# Designing a minibinder against a mannose-6-phosphate isomerase domain

Target, a Patescibacteria group protein containing a mannose-6-phosphate isomerase type II C-terminal domain: MMSKVSPELPFSEKRPWGEFRQFTDGEAVTVKTIFVQRGESFSLQDHQARSEFWRVLSGTPEITVGRAIVRAKKGDEFSVPIGVEHRVRALDDDVELLEISRGQFDEQDIVRLEDKYGRAGN

Starting binder, 92 residues: GEKVTDEELRAALQKGMEMLSPLTQEEIDAMSEEERQANLAKALSVTRPLRGKRMTKKQQDALAEFYYGALVMLLLKPPVDFSEAFRRLAAR

Structure prediction before any mutation:
Amino acid sequence: MMSKVSPELPFSEKRPWGEFRQFTDGEAVTVKTIFVQRGESFSLQDHQARSEFWRVLSGTPEITVGRAIVRAKKGDEFSVPIGVEHRVRALDDDVELLEISRGQFDEQDIVRLEDKYGRAGN
Amino acid sequence: GEKVTDEELRAALQKGMEMLSPLTQEEIDAMSEEERQANLAKALSVTRPLRGKRMTKKQQDALAEFYYGALVMLLLKPPVDFSEAFRRLAAR
């Protein structure tokens, strides 16, 4: 397929757990802010060619990176290596995260695990 | 796809830094949330010509540092960890 037609940036998409706002589209680095409504969660399946960086912008989520589970707060930062499963769970408050993804953006490389809402978005 | 050269990346990031560096904290504080997001989108757009091209991991790290710096400046309560991305880019 030729280059994907770019939407106007930034754009937002709703999900059952909340929503995200995306600031780049098709660049090698993807930037989003992600909102997770309290009581909700999402799991991002590992990406064979992509790593993730998260910074908690607000709220006190439970963050899972591989086997590590941490109760996080504003300002906490996480690196998710390529191929590592990860999860964000909003508990008592709404959560907002910065997400920066590096590596090829290739939807064919996504290895998905079932989650609470089926296939989770980035 | 085509590869991004170090020169192309440096030029794009320098253009983005030139958009952001004149903004004072007073000006940023006076912006609405909508205005801050619009300014962020404009600053990040300097890298749109690189869309679809391949980048090395080092180049992606530099791009991510620029994006992070811009986000901290415009969307997060400055200032704490912001300036190292800008200093690294400016020094290179």
């Amino acid at each position: 397929m030729m280059s994907k037609v770019s939407p106007e940036l930034p754009f937002s998409e709703k999900r059952p757990w909340g929503e995200f706002r995306q600031f780049t589209d098709g660049e090698a680095v993807t930037v989003k802010t992600i909102f997770v409504q309290r009581g909700e969660s999402f799991s991002l399946q590992d990406h064979q060619a992509r790593s993730e960086f998260w910074r908690v912008l607000s709220g006190t989520p439970e963050i899972t990176v591989g086997r590590a589970i941490v109760r996080a707060k504003k300002g906490d930062e996480f690196s998710v290596p390529i191929g590592v499963e990860h999860r964000v769970r909003a508990l008592d408050d709404d959560v907002e995260l910065l997400e920066i993804s590096r590596g090829q953006f290739d939807e064919q490389d996504i290895v998905r695990l079932e989650d609470k809402y089926g296939r989770a978005g980035n | 796809g085509e590869k991004v050269t170090d020169e192309e990346l440096r030029a794009a990031l320098q253009k983005g830094m030139e958009m952001l560096s004149p903004l004072t904290q007073e000006e940023i504080d006076a912006m609405s949330e909508e205005e801050r997001q619009a300014n962020l989108a404009k600053a990040l757009s300097v890298t749109r010509p690189l869309r679809g091209k391949r980048m090395t991991k080092k180049q992606q790290d530099a791009l991510a540092e620029f994006y992070y710096g811009a986000l901290v400046m415009l969307l997060l309560k400055p200032p704490v960890d912001f300036s190292e991305a800008f200093r690294r880019l400016a020094a290179r």

The target's site is a face of strands bearing hydrophobic Val29, Val31, Phe53, Leu57, Leu98 and Ile100 alongside charged Arg21, Arg55, Glu77 and Arg102. Neighbouring loops supply Phe23, Asp25, Glu27 and Lys74.

Every structure and binding effect here is predicted by computation, not measured. Each step changes the template, the best binder so far, which carries forward unless replaced.

## Step 1

Q: What is the predicted effect of Y67E and Y68R on binding?

A: Strongly negative. In helix 4, binder Tyr67 covers target Thr24, Val29 and Val31, while Tyr68 lies against target Phe53, Leu98 and Ile100 and hydrogen-bonds to Glu77. The variant has no reliable placement, probably because charges suit these greasy surfaces poorly.

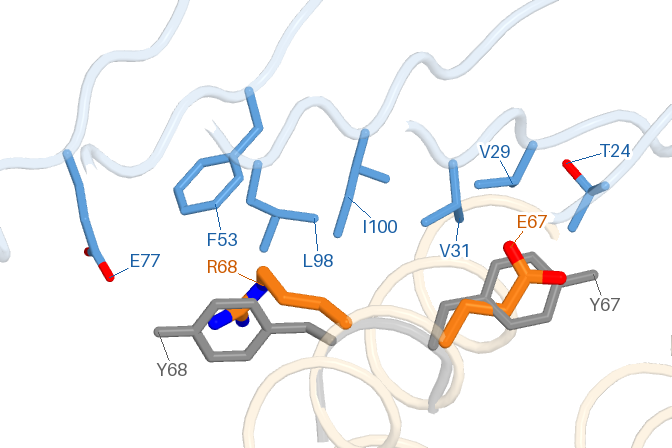
Y67E and Y68R overlaid on the earlier pose near target Val29, Val31 and Phe53, with old side chains gray, new ones orange and target residues blue. Dashes in these pictures mark polar contacts in a single prediction; the description keeps to bonds found in a majority of the models.

## Step 2

Q: Do L44A and L63E compromise predicted binding?

A: Yes, severely. Binder Leu44 (helix 3) grazes target Phe23 and Thr24, and Leu63 (helix 4) rests on target Val29. Shrinking one and charging the other may erode the hydrophobic face, and no dependable pose emerges.

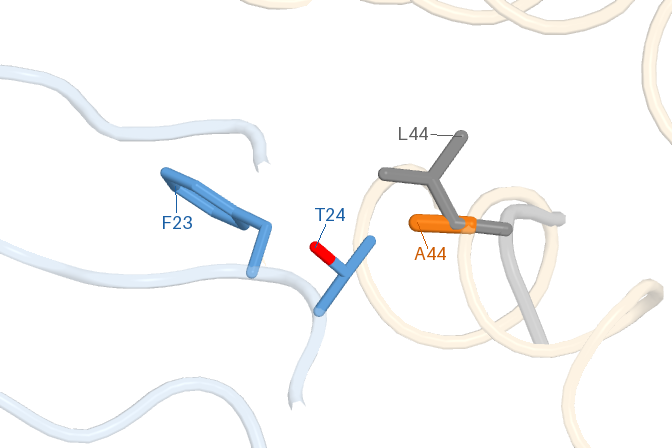
L44A overlaid on the earlier pose beside target Phe23 and Thr24.

## Step 3

Q: How do A41G and R51D alter modelled recognition of the target?

A: It worsens sharply, leaving the pose uncertain. Binder Ala41 (helix 3) only brushes the target, but loop residue Arg51 hydrogen-bonds to target Ser6 and the Asp25 backbone. Aspartate may be repelled by this acidic loop, and glycine may loosen the helix.

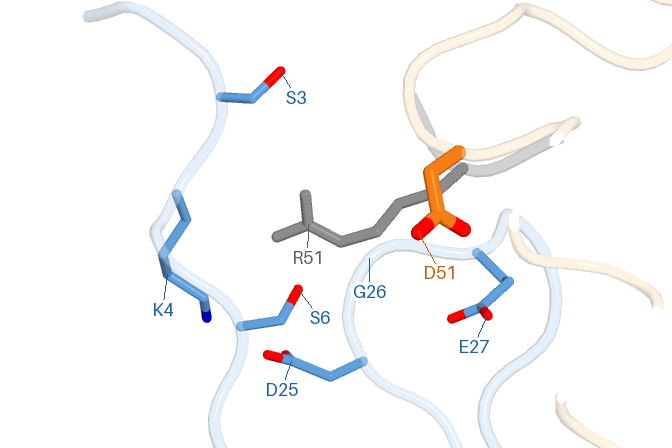
R51D overlaid on the earlier pose near target Ser6, Asp25 and Glu27.

## Step 4

Q: What do Q37H and L76D do to predicted binding?

A: The effect is positive, and this becomes the template. In helix 3, binder His37 keeps glutamine's hydrogen bond to target Arg21 and adds packing against Phe23. Binder loop residue 76 trades contact with target Leu57 for salt bridges to Arg55 and Lys74. Either change could explain the gain.

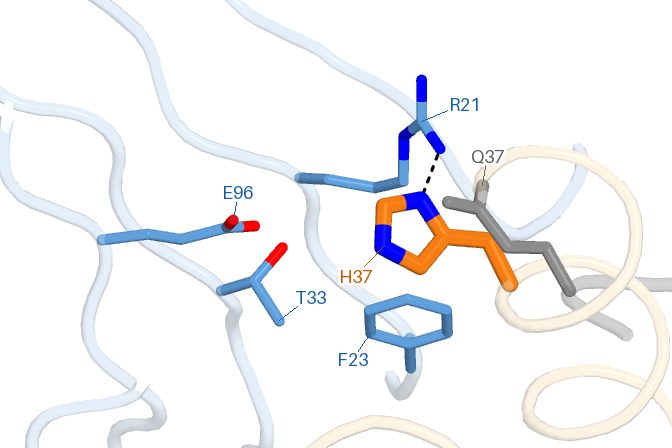
Q37H beside target Arg21 and Phe23.

## Step 5

Q: Do K57E and Y67K weaken predicted binding?

A: Yes, greatly. In helix 4, binder Lys57 leans on target Phe105, and Tyr67 covers target Val29 and Val31. Neither replacement holds a steady contact, and the binder shifts. As in step 1, a charge seems a poor substitute for the ring at 67.

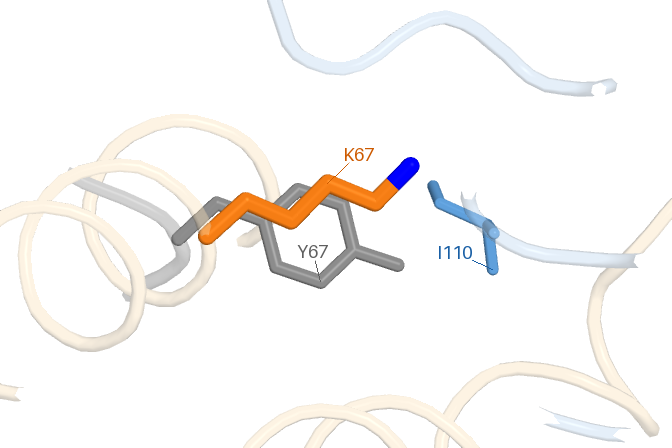
Y67K near target Ile110, with the old binder overlaid on the new pose.

## Step 6

Q: How does modelled recognition respond to R54Y and Y68D?

A: It deteriorates badly, with no trustworthy pose. The changes remove binder loop residue Arg54's salt bridge to target Asp106, and Tyr68's contacts with target Phe53, Arg55 and Glu77. Aspartate is probably too short here and may repel Glu77.

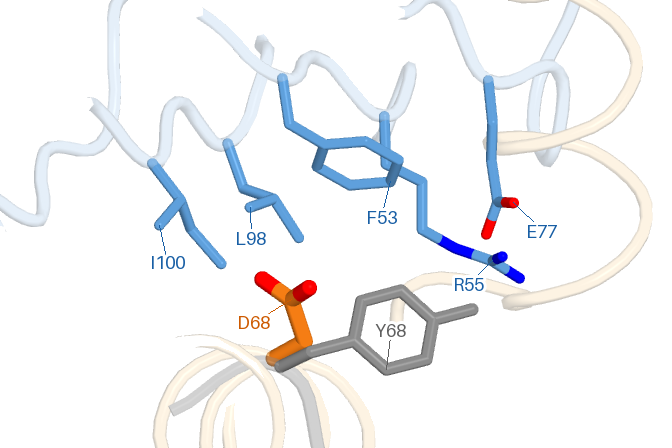
Y68D overlaid on the earlier pose near target Phe53, Arg55 and Glu77.

## Step 7

Q: What is the expected effect of T47K and D76S on binding?

A: Strongly negative. Binder Thr47 (helix 3) hydrogen-bonds to target Glu27, and Asp76 pairs with target Arg55 and Lys74. The variant cannot be placed reliably, perhaps because serine lacks the charge and lysine fits threonine's spot poorly.

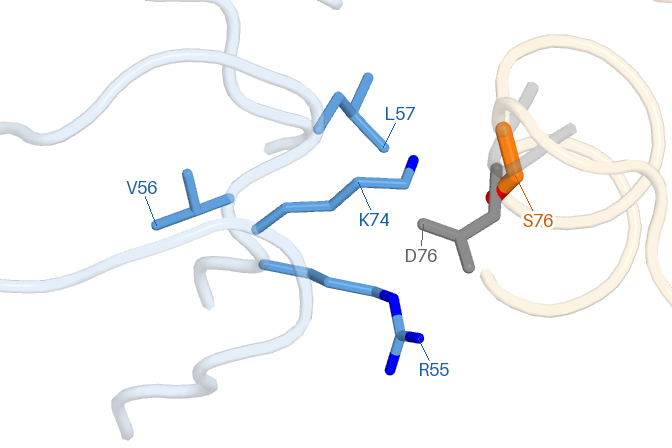
D76S overlaid on the earlier pose near target Arg55 and Lys74.

## Step 8

Q: Do R48E and Y68Q compromise modelled binding?

A: Yes, heavily, and the pose moves. Binder Gln68 still touches target Phe53 and hydrogen-bonds to Glu77, but loses tyrosine's bond to Arg55. In helix 3, binder residue 48 skims target Glu27 before and after, now with a like charge. Repulsion and the missing ring may both matter.

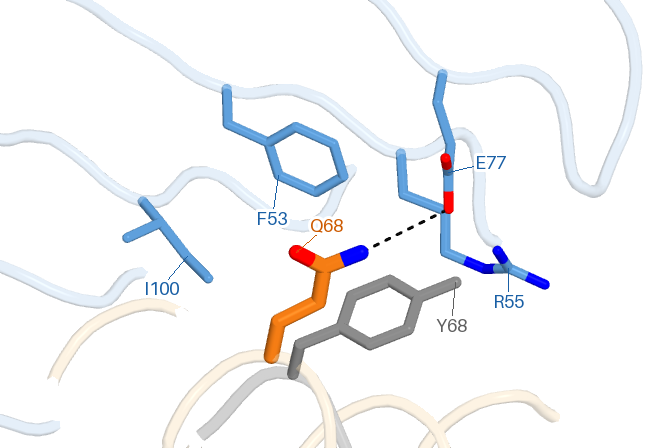
Y68Q among target Phe53, Arg55, Glu77 and Ile100.

## Step 9

Q: How do E34I and T47P affect predicted recognition?

A: It becomes much worse. In helix 3, binder residue 34 loses its salt bridge to target Arg21, and residue 47 its hydrogen bond to target Glu27. Proline probably also strains the helix.

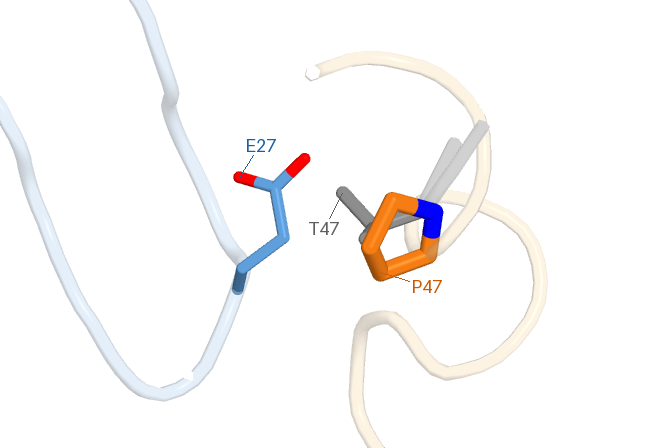
T47P beside target Glu27.

## Step 10

Q: What is the computed effect of K3F and L40F on binding?

A: Negative. Binder loop residue 3 gives up its salt bridge to target Asp106. Binder Phe40 (helix 3) keeps leucine's contact with target Phe23 and reaches Val31, which binder Leu71 leaves. The larger ring may simply displace existing packing.

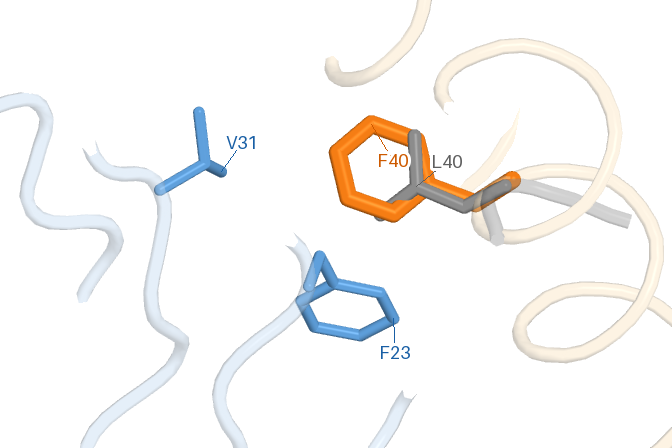
L40F beside target Phe23 and Val31.

## Step 11

Q: Do E34Y and L44Y reduce predicted binding?

A: No, they roughly match the template, which stays. Binder Tyr44 keeps leucine's contact with target Val31 and adds Phe23, while Tyr34 forfeits the salt bridge to target Arg21. Either the effects cancel or both are small.

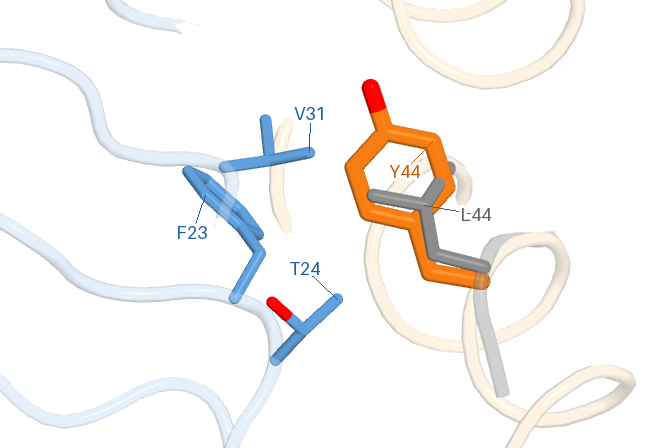
L44Y near target Phe23, Thr24 and Val31.

## Step 12

Q: How do H37D and L75Y alter modelled recognition?

A: It worsens. Binder Asp37 gains a salt bridge to target Arg21 and still touches Phe23. In helix 4, however, binder Leu75 sits against target Leu57, which Tyr75 merely grazes. Lost packing may outweigh the new charge pair.

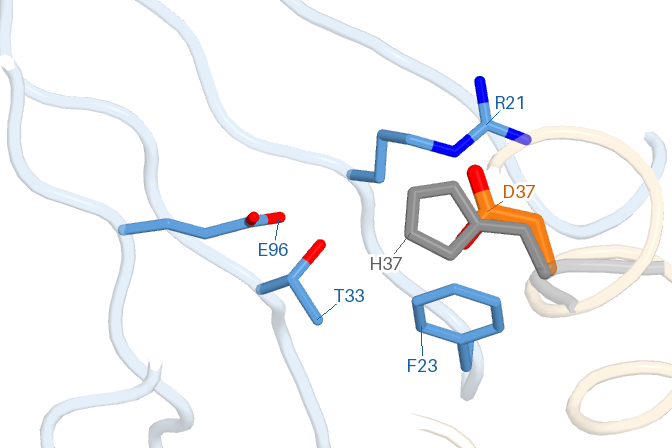
H37D beside target Arg21 and Phe23.

## Step 13

Q: What effect are T47K and R92H predicted to have on binding?

A: A negative one. Binder Lys47 loses threonine's hydrogen bond to target Glu27, despite its complementary charge. At the binder's tail, Arg92 has no steady partner and His92 only brushes target Ser79, so position 47 is the likelier cause.

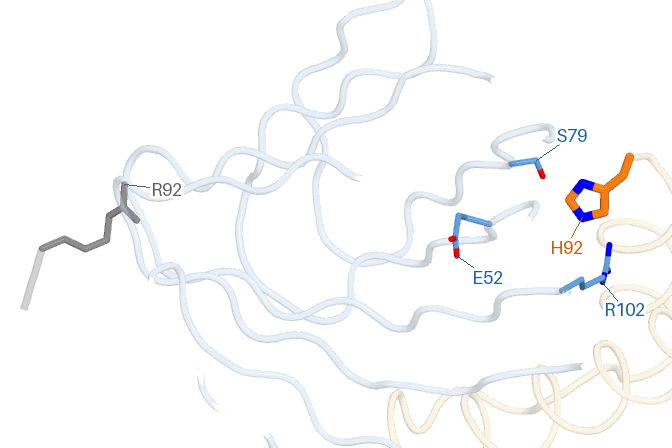
R92H near target Glu52, Ser79 and Arg102, with the old binder overlaid on the new pose.

## Step 14

Q: Do H37T and D76P compromise expected binding?

A: Yes. Binder Thr37 still hydrogen-bonds to target Arg21 but exchanges packing against Arg21 and Phe23 for Pro10. Binder Pro76 abandons the salt bridges to target Arg55 and Lys74. Both apparent benefits of step 4 are gone.

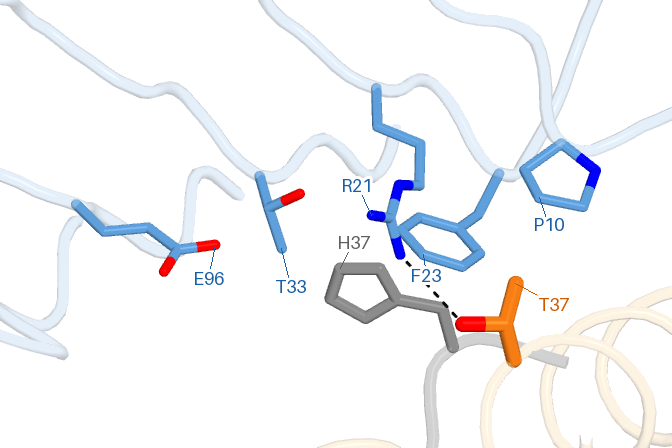
H37T near target Pro10, Arg21 and Phe23.

## Step 15

Q: How do T47S and D61I influence predicted recognition?

A: It declines. Binder Ser47 retains a hydroxyl yet misses threonine's hydrogen bond to target Glu27. In helix 4, binder Ile61 cannot reproduce aspartate's salt bridge to target Arg102. Either loss could be responsible.

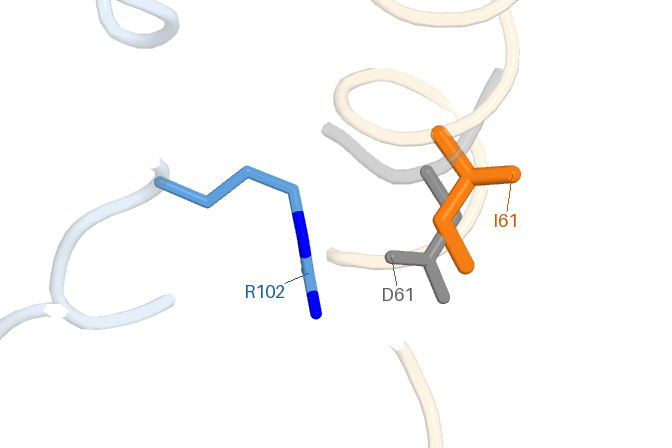
D61I beside target Arg102.

## Step 16

Q: What is the predicted effect of D29E and L71A on binding?

A: Strongly positive, giving a new template. Binder residue 29 (helix 2) has no steady target contact either way. In helix 4, Leu71 touches target Val31, Leu98 and Ile100, whereas Ala71 keeps only Leu98. Elsewhere, binder Ala41 meets target Leu9 and Lys77's backbone bonds to target Lys74, though His37 loses its hydrogen bond. Alanine may let the helix settle better, but the contacts do not clearly explain the gain.

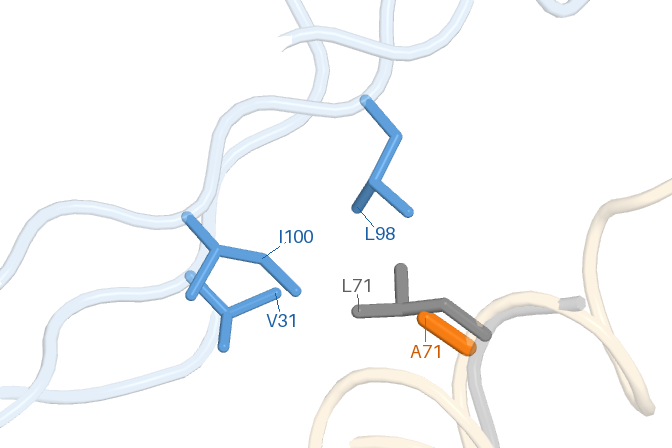
L71A near target Val31, Leu98 and Ile100.

## Step 17

Q: Do D61E and R92I impair modelled binding?

A: No, they about match the template, which is kept. Binder Glu61 loses the salt bridge to target Arg102. Binder Arg92, which now lies against target Phe53 and pairs with Glu77, becomes an isoleucine without a steady partner. These contacts appear dispensable here.

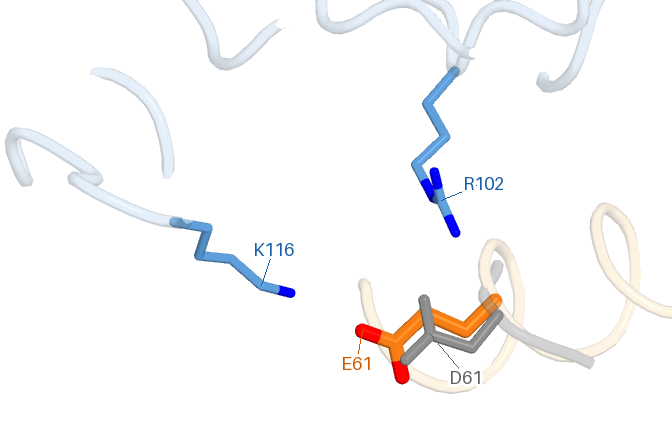
D61E near target Arg102 and Lys116.

## Step 18

Q: How do G52S and R54Y alter predicted recognition?

A: It is essentially unchanged, so the template stands. In the binder's loop, Ser52 loses glycine's faint contact with target Gly26. Tyr54 lies against target Phe105 and Asp106, where Arg54 now lacks a steady partner. Losses elsewhere, including binder Arg48's hydrogen bond to target Asp25, may offset this.

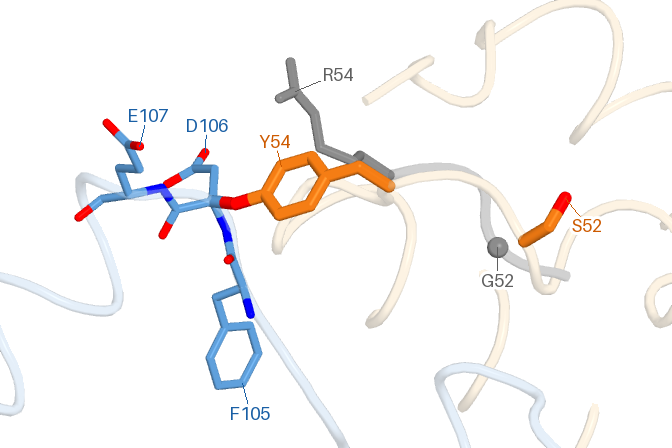
G52S and R54Y near target Phe105, Asp106 and Glu107.

## What the target wants

The best design comes from step 16 and carries D29E, Q37H, L71A and L76D. It is predicted to bind far better than the start, with a confidently modelled interface.

Final binder: GEKVTDEELRAALQKGMEMLSPLTQEEIEAMSEEERHANLAKALSVTRPLRGKRMTKKQQDALAEFYYGAAVMLLDKPPVDFSEAFRRLAAR

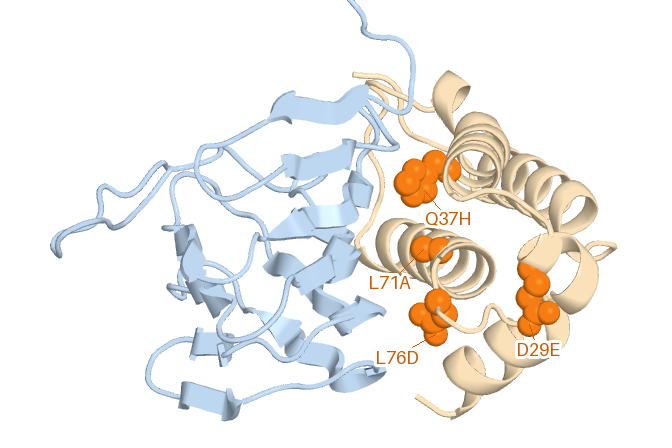
The final complex, with the target pale blue, the binder pale orange and side chains that differ from the start as orange spheres.

Because changes come in pairs, each position's role is inferred. The predictions favor binder tyrosines at 67 and 68, over target Val29, Val31 and Phe53, with a small alanine at 71 against target Leu98. Around them, they favor leucines at 40, 63 and 75, and a sizeable hydrophobic side chain at 44.

At the edges, they favor binder His37 against target Arg21 and Phe23, Asp76 by target Arg55, and Thr47, Arg48 and Arg51 along the target's acidic loop.

They disfavor charges at binder positions 63, 67 and 68, acids at 48 and 51, and replacing Thr47 or Asp76. Extra bulk or an added salt bridge does not by itself ensure better predicted binding.